Biochemist: This site on a bacterial acylphosphatase asks a nanobody to satisfy a glycine-rich loop and nearby arginines while also covering aromatic rings. Which side chains can do both? Here are the sequences, each numbered sequentially rather than by an antibody scheme.

Target: MPCLHCIVEGRVQGVGFRYFAENQALALGLSGWVRNLRDGSVETEAEGPREALEQYLAALRRGPAFARVSALRETWSEAEGRLQGFRVERTL

Starting nanobody: EVQLVESGGGLVQAGGSLRLSCAASGFTLSTYSAWWYRQAPGKEREWVAAILIDGGTDYADSVKGRFTISRDNSKNTVYLQMNSLKPEDTAVYYCNVESDARRGPGDDYWGQGTQVTVSS

The predicted pose of the binder on its target:
Amino acid sequence: MPCLHCIVEGRVQGVGFRYFAENQALALGLSGWVRNLRDGSVETEAEGPREALEQYLAALRRGPAFARVSALRETWSEAEGRLQGFRVERTL
Amino acid sequence: EVQLVESGGGLVQAGGSLRLSCAASGFTLSTYSAWWYRQAPGKEREWVAAILIDGGTDYADSVKGRFTISRDNSKNTVYLQMNSLKPEDTAVYYCNVESDARRGPGDDYWGQGTQVTVSS
């Protein structure tokens, strides 16, 4: 089962991005998390079927209406199924 | 202590109006964006309205033209004016505020929710 890790840059904090991402992930049945980083970016990790993760990635590139995504770094790996549910985490 | 407290919910007939309030204490709302979400029984939480720090607003399609978000920084409060209410607007309404981590804590605060019930 694949795992997707993303760092999203741009106007992505204070614009509802984390809750947009949570809503997308829950609708797709994904497990994982999303959080703000101190440098102004958003970090997320998700596990699930490849097709659902690709839809999640497309949603992150688009972002919610107030967001402006300038860059997104994606990294794919193999999940061990340790994530349960999808949640917004504390800022690091 | 930091708190957000929603109020103004209740039972209203279809076509009626309610004004929800979200009052902040322990911090200043003017440096946060503010958001209203709602969650109906058996459904996922959905976004309703937002007002950014610069005053920009946006709404979910299902409420455009009926709901208005506003803020009064002198009262440290955000409002949601809901007009022409429909039974499908029945939900618990939540206030949320968030900041950019470079200008604030980067985390967000949620209120406890206020119930809105629209009878036919």

Structural biologist: All the structures and binding effects here are computed predictions, not laboratory measurements. The binder's CDR3 runs along target Q13 to Y19, N36 to G40 and T91, while its CDR1 and CDR2 surround target F66.

Biochemist: Assess whether D108Y, in CDR3, damages binding.

Structural biologist: It does; predicted binding suffers. Binder D108 forms a salt bridge with target R18 and a hydrogen bond with Y19. Tyrosine rests against both, and target V88, but makes neither bond. Despite new backbone bonds to R18, the charge is probably missed.

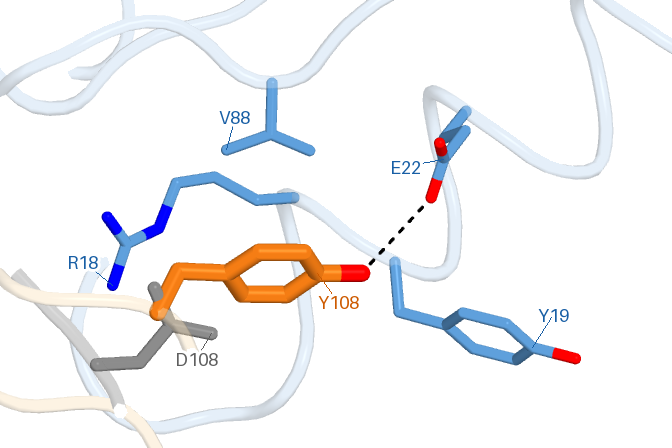
D108Y beside target R18, Y19 and V88, with the old side chain gray, the new one orange and the target blue. Each close-up shows one of several predicted models, with close polar atoms joined by dashes; some don't hold up in repeat predictions, and the text doesn't count them.

Biochemist: Would W35V+G106H hurt the binder's grip?

Structural biologist: Yes, the predicted grip is much weaker. In CDR1, W35 covers target V15, G16 and F66, whereas the small valine makes no lasting contact. In CDR3, histidine loses the glycine's backbone bonds to target N36 and T91. Either loss could contribute.

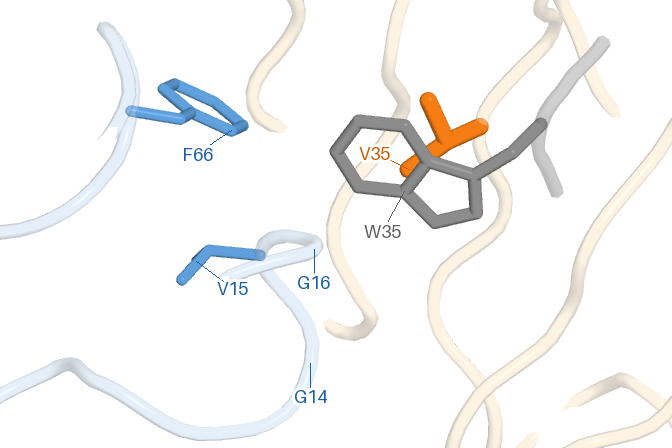
W35V near target V15, G16 and F66.

Biochemist: Would S99Y+G106S, both in CDR3, likely compromise the hold?

Structural biologist: Yes, probably severely. Tyrosine, like the serine it replaces, only grazes target Q13, G14 and N36. The backbone bonds from binder position 106 vanish, as do binder D107's hydrogen bonds to target T91. The loop may be displaced, though neither mutation can be singled out.

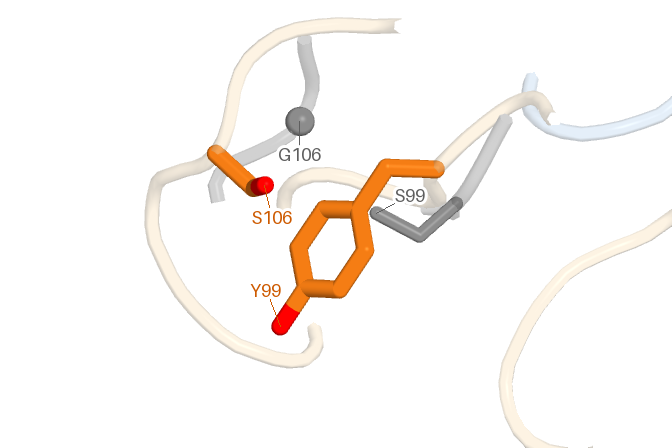
S99Y+G106S, with the old binder laid onto the new pose and no target residue close enough to draw.

Biochemist: Does E98Q+G106H, again in CDR3, damage binding?

Structural biologist: It doesn't; predicted binding improves, and this variant becomes the baseline. Binder E98 bonds to the backbone of target G14, V15 and G16 and pairs with R18. Glutamine keeps the G16 bond and lies against G14 and Y19, while histidine merely brushes target T91. These contacts don't explain the gain, and the credit belongs to the pair.

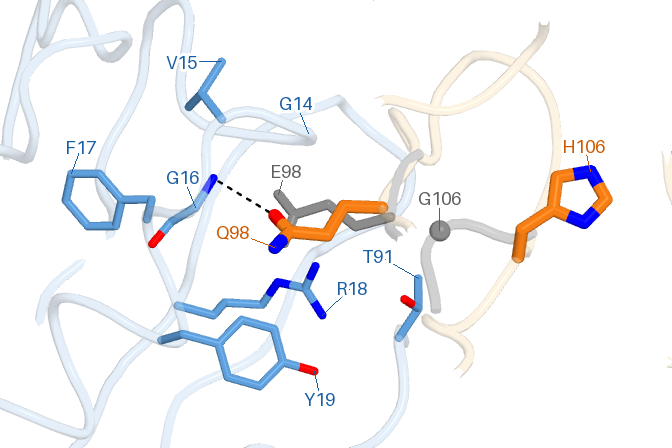
E98Q+G106H with target G14 to Y19 and T91.

Biochemist: Would the T57M variant, in CDR2, hurt the grip?

Structural biologist: No, predicted binding holds steady. Threonine and methionine both just skim target F66, so the longer chain seems to add nothing. T57 stays.

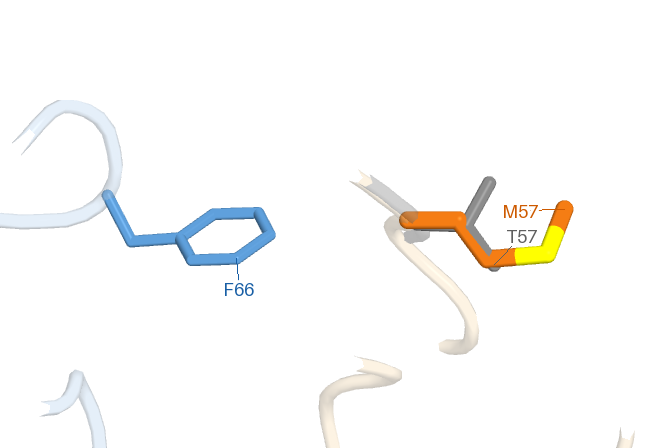
T57M near target F66.

Biochemist: Is W35F likely to compromise the hold?

Structural biologist: Unlikely; it probably stays about the same. Phenylalanine gives up tryptophan's contact with target F66 but still covers V15 and G16, which suggests that covering this loop is the ring's main job. The baseline keeps W35.

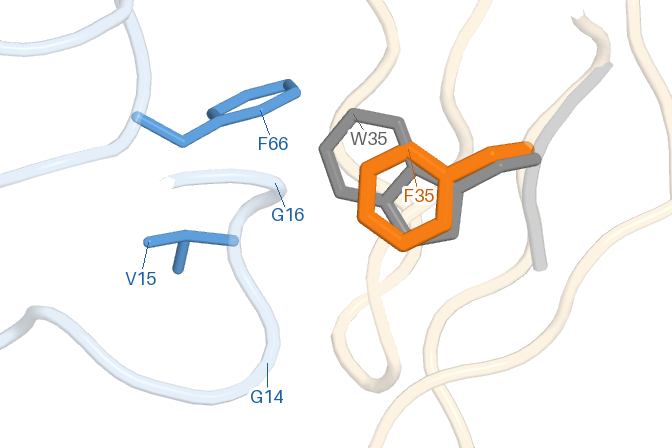
W35F with target V15, G16 and F66.

Biochemist: Assess whether R102K, in CDR3, damages binding.

Structural biologist: It does, in the prediction. Arginine lies against target D39 and G40, while lysine finds no stable contact. Both are positive, so arginine's length and flat guanidinium group may matter more than charge alone.

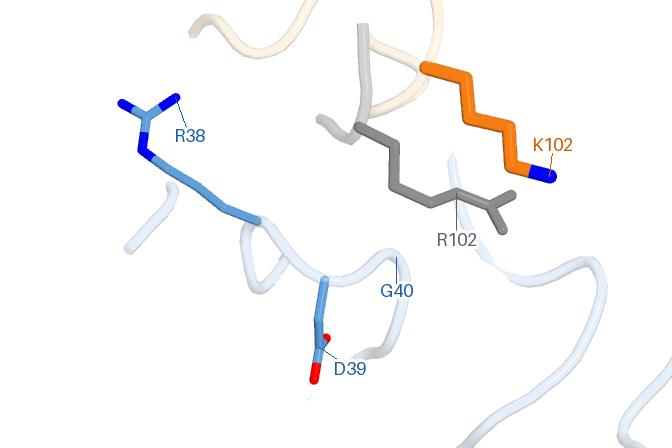
R102K near target R38, D39 and G40.

Biochemist: Would L52Q+D107E hurt the grip?

Structural biologist: Yes, it is expected to weaken. In CDR2, glutamine still meets target F66, but is a more polar partner for that ring than leucine. In CDR3, D107 has a salt bridge to target R90 in this baseline; glutamate loses it and hardly reaches T91. Either could be responsible.

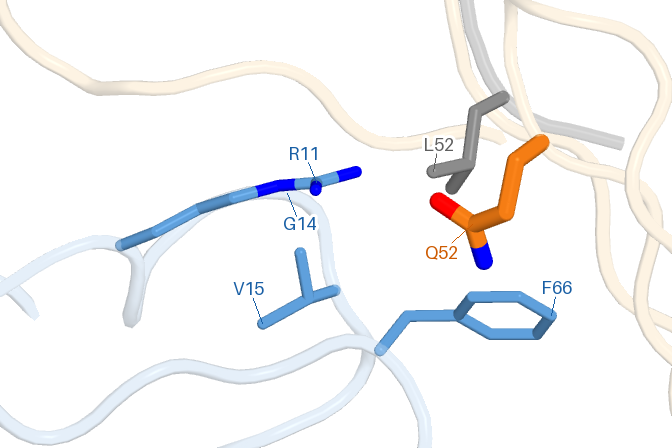
L52Q near target V15 and F66.

Biochemist: Would R102G likely compromise the hold?

Structural biologist: Yes, it likely would. Glycine has no side chain to lay against target D39 and G40, and framework R45 also loses its backbone bond to target N23. As with lysine, arginine's packing appears to be missed.

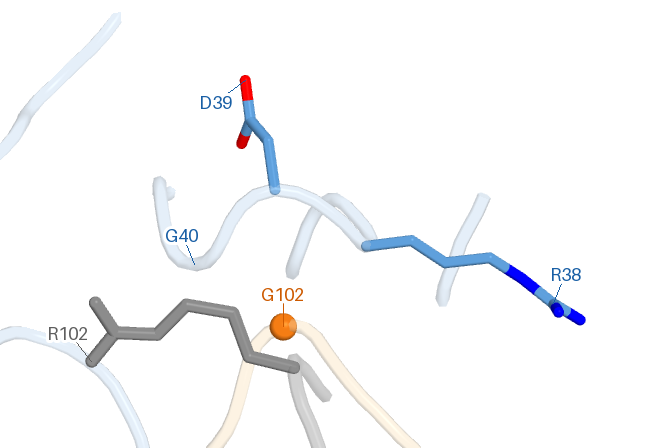
R102G beside target R38, D39 and G40.

Biochemist: Does Q98R damage binding?

Structural biologist: It does; predicted binding falls sharply. Glutamine fits against target G14, G16 and Y19, but with arginine the binder cannot be placed reliably, so its contacts are unknown. A long cation plausibly suits neither the loop's backbone NH groups nor nearby target R18.

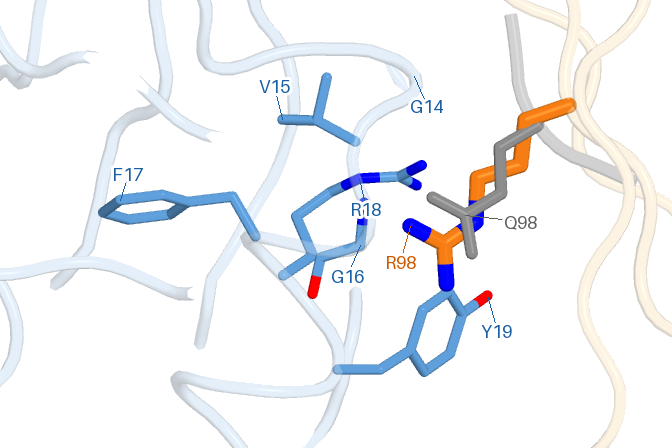
Q98R laid onto the earlier design's pose, with target G14 to Y19.

Biochemist: Would the A101R variant, in CDR3, hurt the grip?

Structural biologist: Yes, the model has it weakening. Arginine keeps alanine's backbone bond to target Q13 and adds packing there, but binder D100 loses its own contact with Q13. The larger residue may simply displace its neighbor.

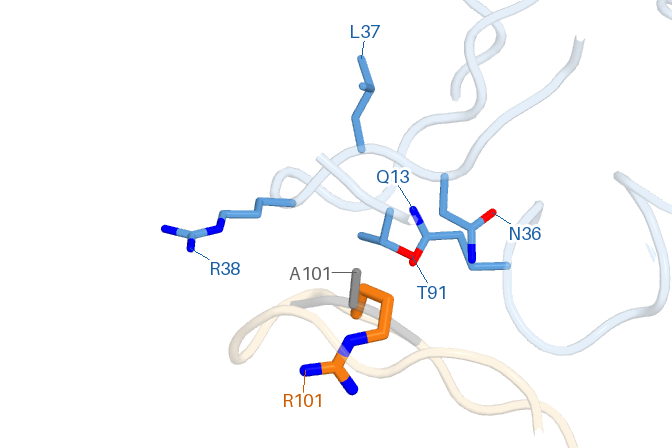
A101R with target Q13, N36 and R38.

Biochemist: Is G56L, in CDR2, likely to compromise the hold?

Structural biologist: Unlikely; the expected hold hardly changes. Leucine rests on target F66, which glycine scarcely reaches, but extra contact with an already surrounded ring apparently adds little. G56 stays.

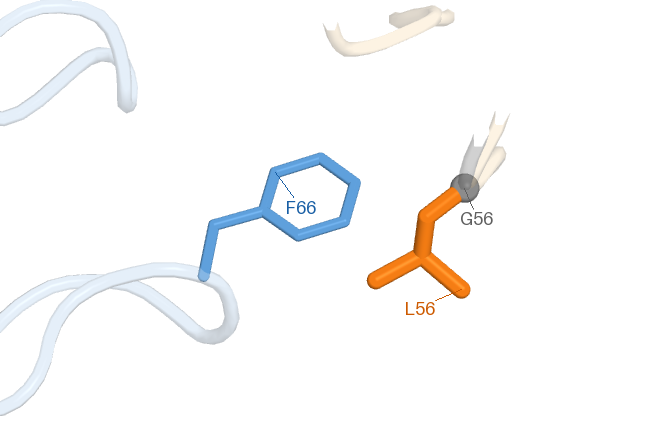
G56L beside target F66.

Biochemist: Assess whether L52F damages binding.

Structural biologist: It does; predicted binding suffers badly. Phenylalanine keeps leucine's contact with target F66 and reaches V15, but binder W35 and A50 both lose F66. The bulkier ring seems to disrupt the fit around it.

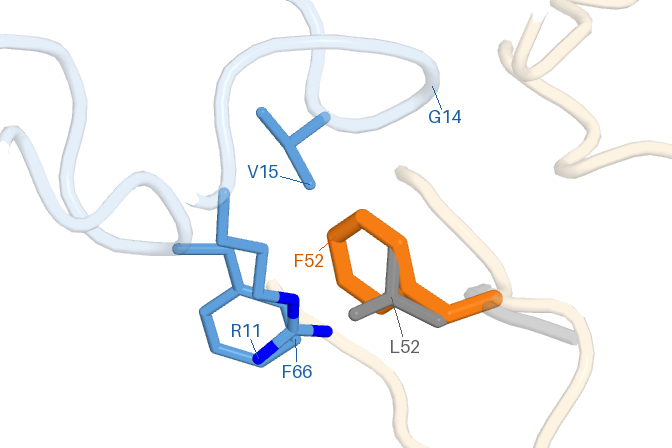
L52F with target V15 and F66.

Biochemist: Would L52W+H106N hurt the grip?

Structural biologist: Yes, the computed grip is far weaker. Tryptophan also reaches target V15, and binder A50 again loses target F66, although framework W47 now meets it. Asparagine gains packing and a backbone bond at target T91. The resemblance to L52F suggests crowding, but the asparagine's share is unknown.

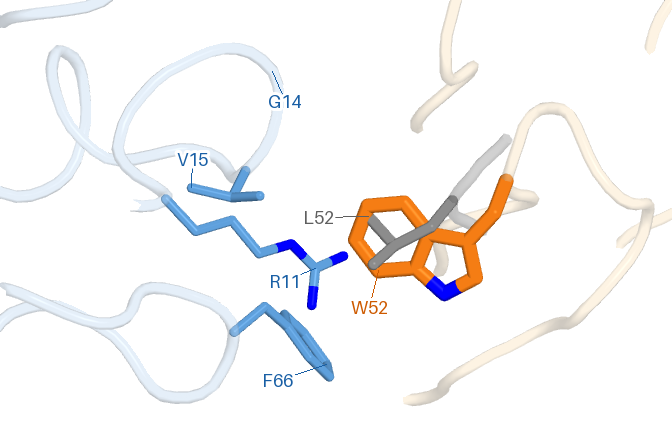
L52W with target V15 and F66.

Biochemist: Would D108E likely compromise the hold?

Structural biologist: Unlikely; the hold probably tightens, making this the new baseline. Glutamate keeps aspartate's salt bridge to target R18 and hydrogen bond to Y19. Binder P105 and D107 gain hydrogen bonds to target R38 and N36 respectively, and framework R45 trades target N23 for Y19. The extra methylene may let CDR3 settle while preserving the bonds that tyrosine loses.

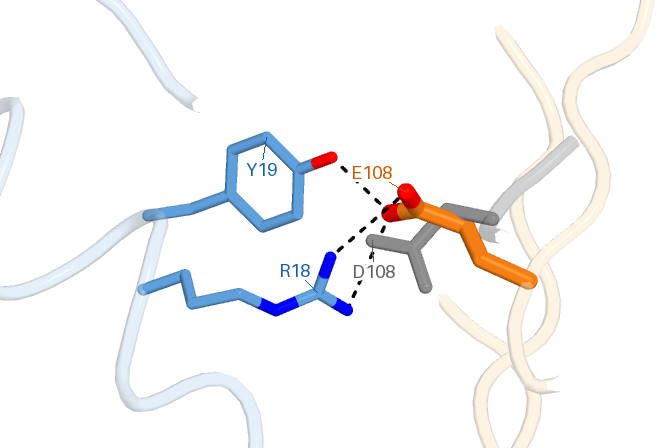
D108E with target R18 and Y19.

Biochemist: Does Q98D+D100T, both in CDR3, damage binding?

Structural biologist: It does; predicted binding drops steeply. Aspartate adds a bond to target V15's backbone and a salt bridge to R18, and threonine keeps the contact with target Q13. Yet binder R102 and P105 lose their contacts along target R38 to G40. That may outweigh the gains, though neither mutation is isolated.

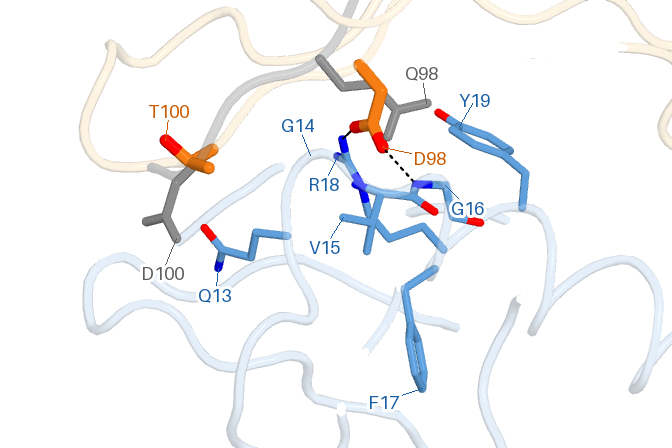
Q98D+D100T with target Q13 to R18.

Biochemist: Which design comes out best overall?

Structural biologist: E98Q+G106H+D108E, which is predicted to bind far better than the start, with a confidently modelled interface.

Final nanobody: EVQLVESGGGLVQAGGSLRLSCAASGFTLSTYSAWWYRQAPGKEREWVAAILIDGGTDYADSVKGRFTISRDNSKNTVYLQMNSLKPEDTAVYYCNVQSDARRGPHDEYWGQGTQVTVSS

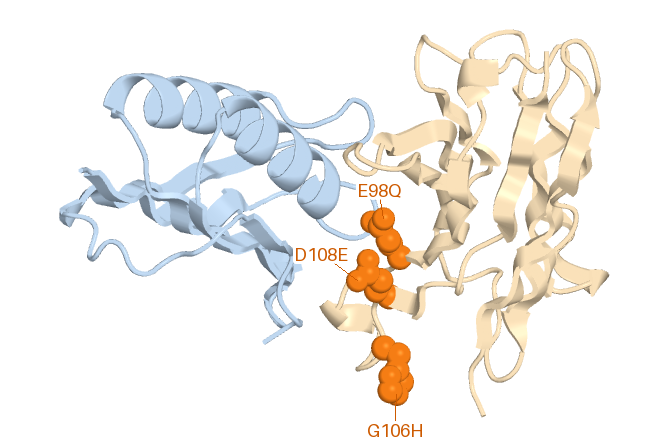
The final complex, with the target pale blue, the binder pale orange and the side chains that differ from the start as orange spheres.

Biochemist: So what does this target want from a binder?

Structural biologist: The predictions favor an acid at binder position 108, preferably glutamate, facing target R18 and Y19, with framework Y37, R45 and W110 also against Y19. They favor glutamine at 98 by the target's glycine-rich loop, at least alongside histidine at 106. An aromatic ring at binder 35 covers target V15 and G16, leucine at 52 suits target F66, and arginine at 102 suits target D39 and G40. Binder A101, P105 and D107 supply hydrogen bonds to target Q13, R38, N36 and T91.

They disfavor aromatic bulk at binder 52, tyrosine at 108, arginine at 98 or 101, and lysine or glycine at 102, while larger hydrophobic residues at 56 or 57 bring no clear gain. Judge a new contact here by what it costs the neighboring ones.